Antibody variants against a histidine kinase

The target was a histidine kinase, or possibly a single domain of one. Its binding site was a largely helical surface, and the binder was an antibody Fv, a pair of heavy and light variable domains.

Target sequence: MSDAPLERRELLHQLRNRLNVMGFALYALRSDSSKPMETLRSAHQSATALLNQLGEQERAAERGQDAPTDAASRDTVGN

Starting design: VH: EVQLVQSGAEVKKPGSSVKVSCKASGGTLSNYLVSWVRQAPGQGLEWMGGILPIYGIANYAQKFQGRVTITADESTSTAYMELSSLRSEDTAVYYCARDGPDLLLLDIWGQGTLVTVSS VL: NFMLTQPHSVSESPGKTVTISCTRSSGSIFDNSVYWYQQRPGSAPTTVIYRNSERPSGVPDRFSGSIDSSSNSASLTISGLKTEDEADYYCQSEDSIRKQAVFGGGTKLTVL

Here is the predicted structure of the unmutated complex.
Amino acid sequence: MSDAPLERRELLHQLRNRLNVMGFALYALRSDSSKPMETLRSAHQSATALLNQLGEQERAAERGQDAPTDAASRDTVGN
Amino acid sequence: EVQLVQSGAEVKKPGSSVKVSCKASGGTLSNYLVSWVRQAPGQGLEWMGGILPIYGIANYAQKFQGRVTITADESTSTAYMELSSLRSEDTAVYYCARDGPDLLLLDIWGQGTLVTVSS
Amino acid sequence: NFMLTQPHSVSESPGKTVTISCTRSSGSIFDNSVYWYQQRPGSAPTTVIYRNSERPSGVPDRFSGSIDSSSNSASLTISGLKTEDEADYYCQSEDSIRKQAVFGGGTKLTVL
Repeated sequence: MSDAPLERRELLHQLRNRLNVMGFALYALRSDSSKPMETLRSAHQSATALLNQLGEQERAAERGQDAPTDAASRDTVGN
Repeated sequence: EVQLVQSGAEVKKPGSSVKVSCKASGGTLSNYLVSWVRQAPGQGLEWMGGILPIYGIANYAQKFQGRVTITADESTSTAYMELSSLRSEDTAVYYCARDGPDLLLLDIWGQGTLVTVSS
Repeated sequence: NFMLTQPHSVSESPGKTVTISCTRSSGSIFDNSVYWYQQRPGSAPTTVIYRNSERPSGVPDRFSGSIDSSSNSASLTISGLKTEDEADYYCQSEDSIRKQAVFGGGTKLTVL
């Protein structure tokens, strides 16, 4: 039994929710074009992109864990 | 157990304003998004806006921008929605809702406040 | 902006299965979570599905949710239909740019 993929999936969800809370605040301040605000928007966008990459890696790892060993273990040597 | 208790029904004249309160009991609003959703008679749910009380930051649906103001008082665990320039089509039940584990998941709902706008 | 389109009404007999669709007009349904709410007459809505397919504690397992990327839609399925399931059902998702909730128009479920 492996808890690591489920724990990572839940952590990725929690991280996404934190970024969404930040996005809510940044949208409310959308008319502020000061340099610090633009820096925050850029950093938030970059963090979101990294999170999307981690989420894709997590889905790919889960597919690898769920890959059917039945097909690999069904030996066709007799055929 | 957290409950959201809203202020009582109101009857208003066109052109006036209404302010509805939403108080959390048995819990807090501080770290949650509080949304306001309305439902006109026989119609669907319509999100009006929301606030993050700990930060005092609100966003509004475009339809209500300029007429709605959402505020919160952390010390009393109370959120408020004020809708101005009332028209007859603003007659509706107004709900507050607190999010749950997900932002914009409306997990806990108040009982609703009927606002009737009539001359 | 985007819309979530639901059928206005659906009906089915007790014991049968009903599916309520929720189609997103723009942006991917898969990129944002879909939530489903049940509303009985005179009551506030309650959550029956969150994160596309998960059930809150207390919601019977005959309620299920799914996402179909090819049709850009979500579905709420109620099997073993009971008369107490008669209610209005709303889907909801997020405008990811504006961080705002968007509801579908609602579906009245009638249990014959």

All structures and outcomes here are computational predictions, and none has been tested in the lab. Antibody residues carry the prefix H: or L: and are numbered sequentially along each chain, while unprefixed residues belong to the target.

In the starting design, H:L33, H:L52, H:I57 and H:N59 gathered around the aromatic ring of F24, and H:L103 lay against N20 and V21. From the light chain, L:R51 formed a salt bridge with E10, L:R98 rested on Y27, and L:K99 hydrogen bonded to N20. Each trial was built on and compared with the reference, meaning the best design up to that point.

Trial 1, L:F30G + L:K99Y, was predicted to strengthen binding and became the reference. L:F30 had made no steady target contact, whereas the glycine backbone hydrogen bonded to R59. Its neighbour L:D31 gained a salt bridge to R59, a backbone hydrogen bond to R16 and contact with N52, perhaps because glycine let the loop settle closer. The tyrosine traded lysine's hydrogen bond for packing against N20 and still covered G23 and F24, while L:R51 lost a hydrogen bond to H13. Either mutation could have driven the gain.

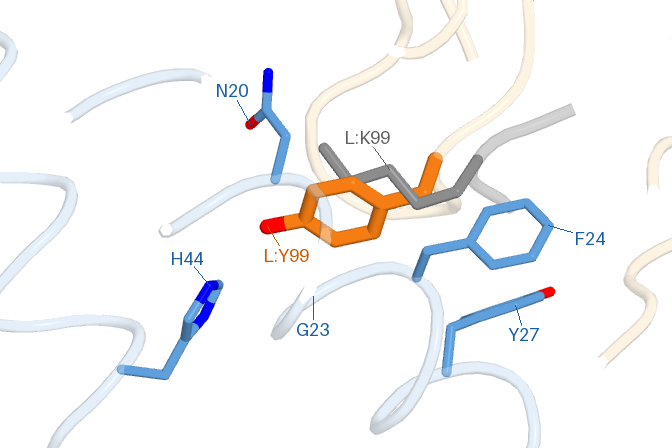
L:K99Y near N20, G23 and F24, with the old side chain in gray, the new one in orange and target residues in blue. The close-ups each come from a single predicted structure, whose polar contacts are dashed; the description keeps to bonds found in a majority of the models.

In trial 2, H:G50I + L:R51F was expected to hurt badly. The isoleucine pressed on F24, which glycine had only grazed, and the antibody adopted a different pose. L:R51 had engaged E10 and H13, but the phenylalanine lay against R59 instead. Crowding near F24 and the lost charge pair were both plausible causes.

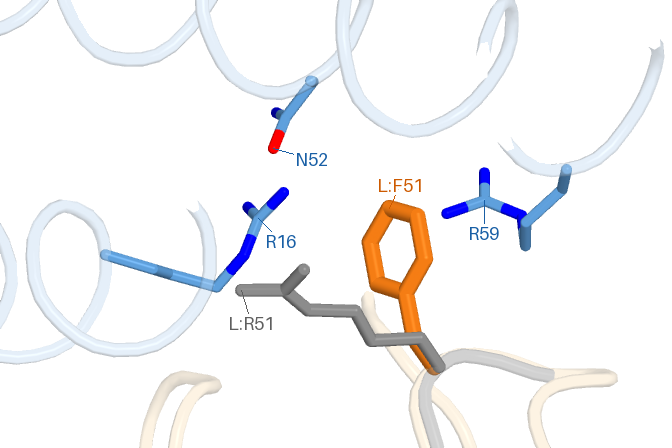
L:R51F with R16, N52 and R59, the old binder laid onto the new pose.

Trial 3 combined H:G50F + H:L103I + L:Y99R, and the predicted effect was strongly negative. No reliable pose emerged, so the new contacts were unknown. In the reference, all three positions faced the stretch from N20 to F24, which may have had little tolerance for an added ring, a differently branched side chain or a bulky charge.

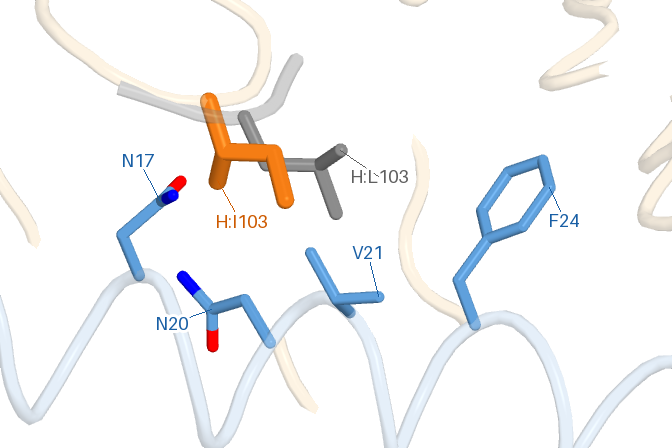
H:L103I with N17, N20, V21 and F24, the variant laid onto the reference pose.

H:L52V + L:E94Q + L:Y99L, in trial 4, was predicted to be highly deleterious. The mutations shortened a leucine touching F24, neutralized a glutamate that hydrogen bonded to N20, and removed the ring over G23 and F24. The antibody could not be placed with confidence, leaving the cause unresolved.

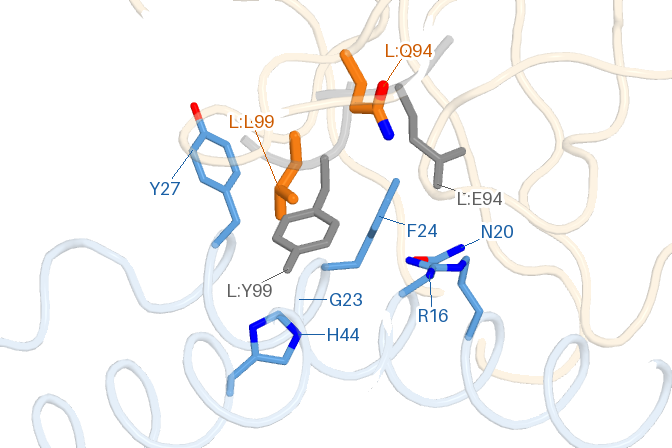
L:Y99L and L:E94Q with R16, N20, G23 and F24.

Trial 5 introduced H:N59F + L:G30T and was predicted to weaken binding greatly. H:N59 had hydrogen bonded to the backbone of F24 and A28, which a phenylalanine side chain cannot do. Threonine may also have restricted the loop where L:G30 met R59, though there was no dependable pose in which to check.

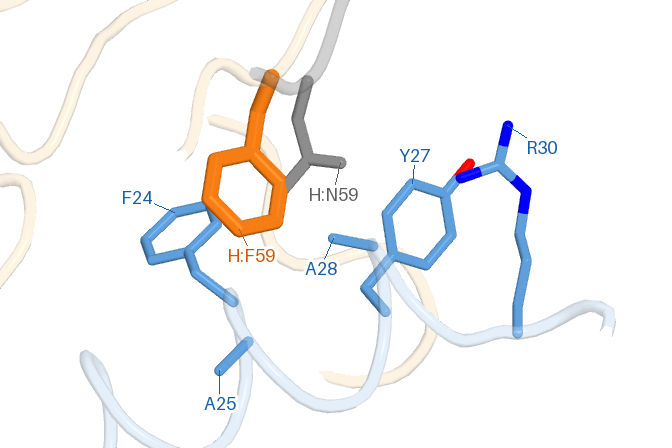
H:N59F among F24, A25, Y27, A28 and R30.

For trial 6, H:N59Y + L:Y99R, the predicted effect was again very negative, and the binding geometry was uncertain. The pair put a large ring where a compact amide had met the target backbone, and a flexible charge where a ring had packed. Either could have disturbed the fit around F24.

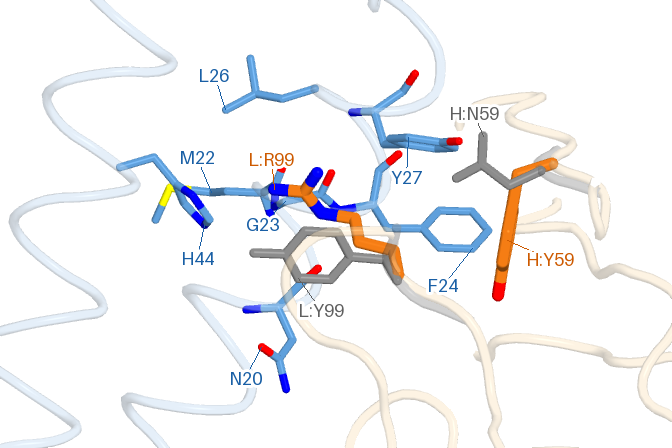
L:Y99R and H:N59Y near N20, G23, F24 and Y27, the variant laid onto the reference pose.

Trial 7, H:L52V + L:Y99F, was expected to hurt. Valine still touched F24, and phenylalanine kept the tyrosine's packing partners while adding H44. Elsewhere, H:Y55 reached V21, but H:N59 lost its hydrogen bond to the A28 backbone. That loss, the shorter side chain or the missing hydroxyl may have outweighed the extra packing.

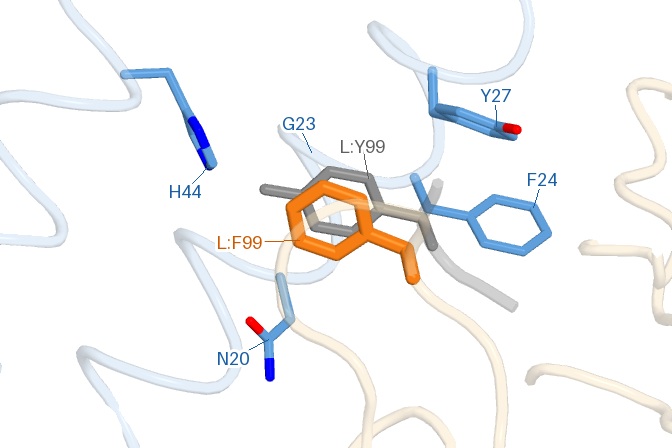
L:Y99F with N20, G23, F24, Y27 and H44.

In trial 8, L:R51Q + L:R98T + L:Y99N was predicted to be severely deleterious. Smaller, neutral polar residues replaced the arginine paired with E10, the arginine along Y27 and the tyrosine over G23 and F24. No trustworthy pose remained, possibly because charge pairing and packing surface were removed together.

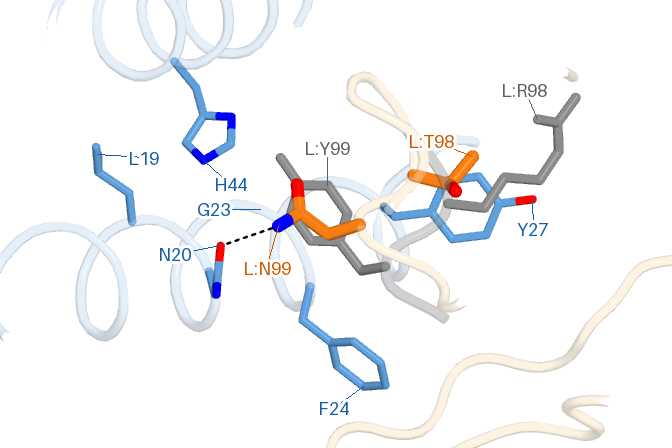
L:Y99N and L:R98T near N20, G23, F24 and Y27.

H:N59M + L:Y99T followed in trial 9 and was predicted to weaken binding sharply. Methionine lacks the amide with which H:N59 bonded to the target backbone, and threonine offers far less surface than tyrosine to N20, G23 and F24. With the pose unresolved, these explanations rested on the old contacts alone.

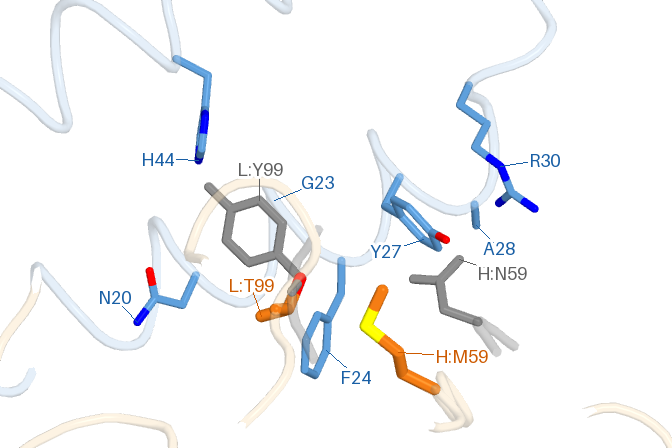
H:N59M and L:Y99T with N20, G23, F24, Y27 and A28.

Trial 10 made H:G50A + H:N59T + H:L103K, with a negative predicted effect. Alanine and threonine both touched F24, and threonine also reached Y27, but the asparagine's hydrogen bonds were gone. Lysine only brushed N17, where H:L103 had made a backbone hydrogen bond while packing against N20 and V21. The pose shifted, and L:D31 lost its salt bridge to R59.

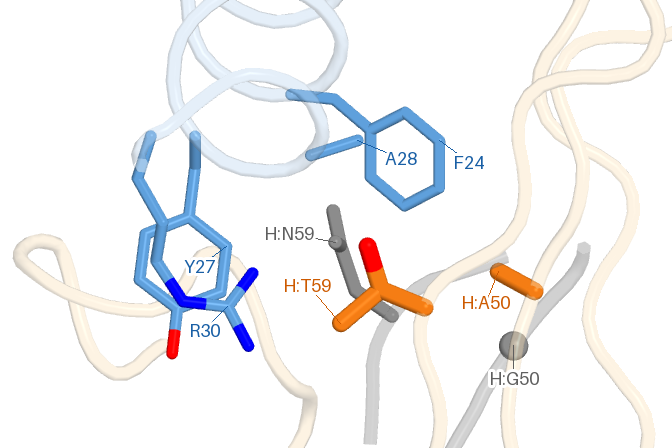
H:N59T and H:G50A with F24, Y27, A28 and R30.

Trial 11, H:L103G + L:E54S, was predicted to be deleterious. Glycine gave up the leucine's packing and its backbone bond to N17, while serine grazed E10 from a previously unengaged position. As the pose shifted, H:L52 reached V21, H:I57 left F24, and the salt bridge between L:D31 and R59 broke. The resemblance to trial 10 suggested that H:L103 helped hold the whole antibody in position.

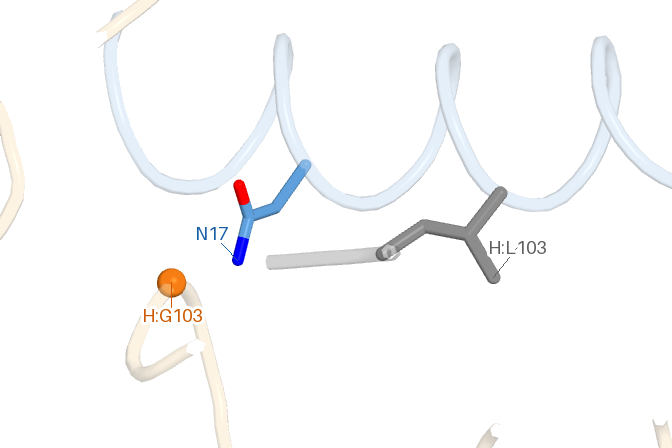
H:L103G beside N17, the old binder laid onto the new pose.

In trial 12, H:L105Y + L:S96D was expected to help, and both mutations joined the reference. Neither leucine nor tyrosine at H:105 made steady target contact. The aspartate lightly touched R16, T48 and N52, which serine had not engaged, and H:L103 extended its packing to F24. A negative charge near R16 may have been favorable, but such light contacts did not fully explain the gain.

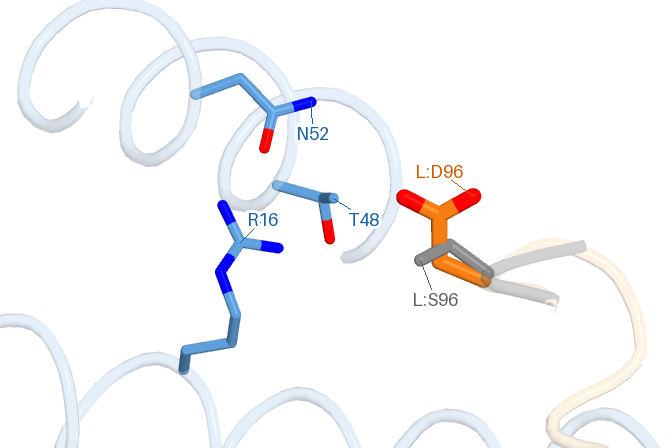
L:S96D with R16, T48 and N52.

L:D31W + L:R51H, in trial 13, was predicted to weaken binding. Tryptophan retained the backbone bond to R16 and the packing against N52, but lost aspartate's hydrogen bond to N52 and its salt bridge to R59. Histidine stayed against H13 without pairing with E10. Since the packing survived, the missing polar interactions were the likelier cause.

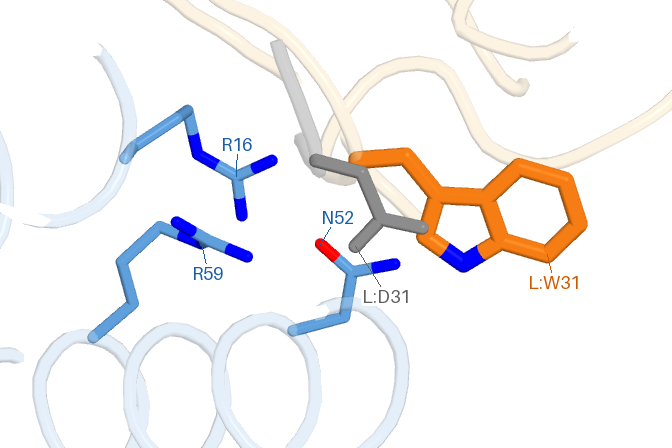
L:D31W with R16, N52 and R59.

Trial 14 brought H:I57M + L:R51H + L:Y99S and was expected to hurt a great deal. The original residues had covered F24 and A25, paired with E10, and packed along N20, G23 and F24, respectively. The variant had no convincing pose, like every other that replaced L:Y99 with a nonaromatic residue, although each carried additional mutations.

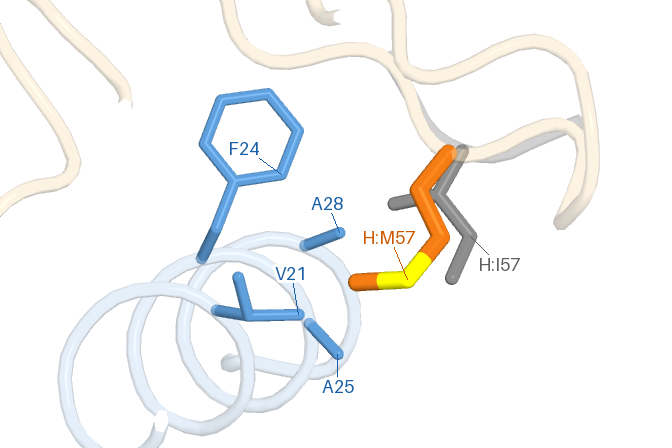
H:I57M with V21, F24, A25 and A28, the variant laid onto the reference pose.

For L:S33T + L:R51T + L:R98Y in trial 15, the predicted effect was negative. Tyrosine preserved the contact with Y27, and L:T51 still touched H13, but the E10 salt bridge disappeared. L:T33 lacked serine's faint contact with H13, and L:Y99 lost a contact it had by then made with H44. The result again pointed toward the E10 charge pair without isolating it.

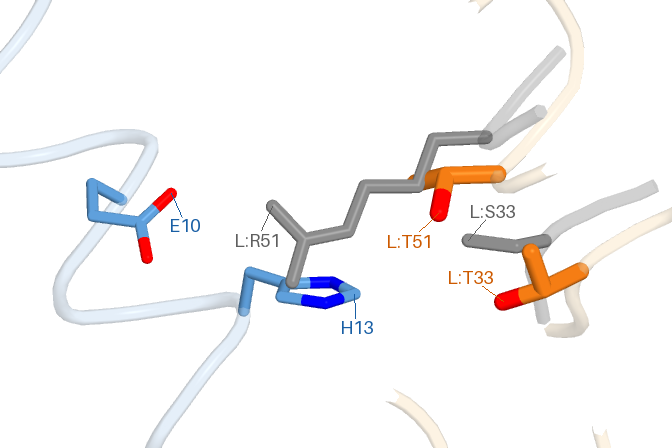
L:R51T and L:S33T with E10 and H13.

Trial 16, H:P53A + H:P101S + L:E94T, was predicted to be beneficial and became the reference. Position H:53 had no steady target contact before or after, and H:S101 kept proline's backbone hydrogen bond to N17. L:E94 was no longer holding N20 at this stage, and threonine only skimmed it. However, L:N32 gained a hydrogen bond to N20, while L:Y99 left H44. Small loop adjustments may have mattered more than the new side chains' own contacts.

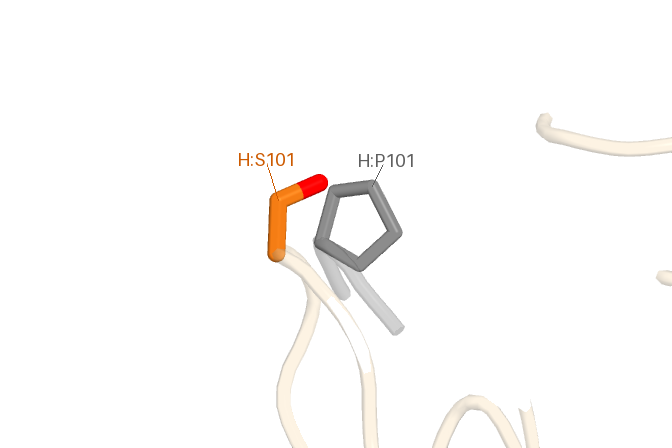
H:P101S, with no target residue close enough to be drawn.

In trial 17, H:S101R + L:G30A was predicted to be neutral, so the reference stayed. Both positions kept their backbone hydrogen bonds. Arginine added a salt bridge to E10, alanine packed against R59, and L:D31 gained a hydrogen bond to N52. The contacts did not explain the lack of benefit, though E10 already had a partner in L:R51.

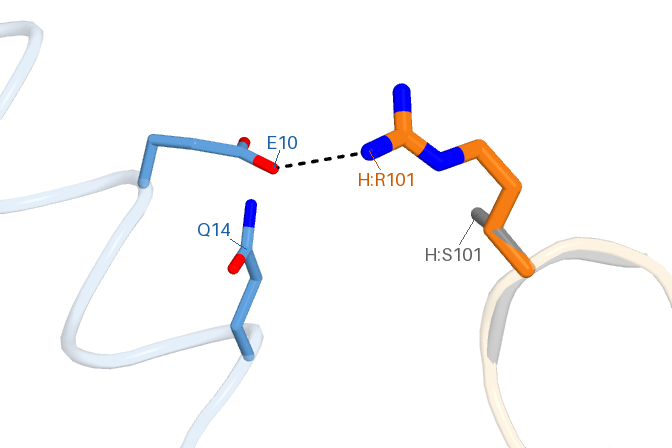
H:S101R with E10 and Q14.

The best design overall came from trial 16 and carried H:P53A + H:P101S + H:L105Y + L:F30G + L:E94T + L:S96D + L:K99Y. Their combined predicted effect was strongly positive relative to the start, and the interface was modelled with confidence. In that complex, L:D96 formed a salt bridge with R16, and the framework residues H:Q65 and L:S69 hydrogen bonded to R30 and R63, respectively.

Final design: VH: EVQLVQSGAEVKKPGSSVKVSCKASGGTLSNYLVSWVRQAPGQGLEWMGGILAIYGIANYAQKFQGRVTITADESTSTAYMELSSLRSEDTAVYYCARDGSDLLYLDIWGQGTLVTVSS VL: NFMLTQPHSVSESPGKTVTISCTRSSGSIGDNSVYWYQQRPGSAPTTVIYRNSERPSGVPDRFSGSIDSSSNSASLTISGLKTEDEADYYCQSTDDIRYQAVFGGGTKLTVL

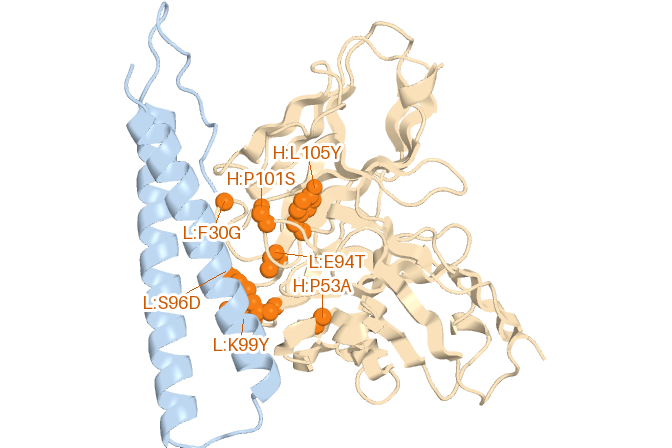
The final complex, with the target in pale blue, the binder in pale orange and side chains that differ from the start as orange spheres.

For this target, the predictions favored a close hydrophobic fit around F24, supplied by H:L33, H:L52, H:I57 and H:L103, with tyrosine at L:99 lying across N20, G23 and F24. They also favored asparagine at H:59 to bond with the target backbone, and glycine at H:50. Around this core, the preferred charges complemented the target's: arginine at L:51 for E10, aspartate at L:31 for R59 and aspartate at L:96 for R16. A very small residue suited L:30, while H:101, which bound N17 through its backbone, accepted quite different side chains.

The predictions argued against adding bulk at H:50, replacing H:N59 or H:L103, removing the ring at L:99, or giving up the salt bridges to E10 and R59. Because every trial changed several residues, these preferences were best supported where the same pattern recurred across different combinations.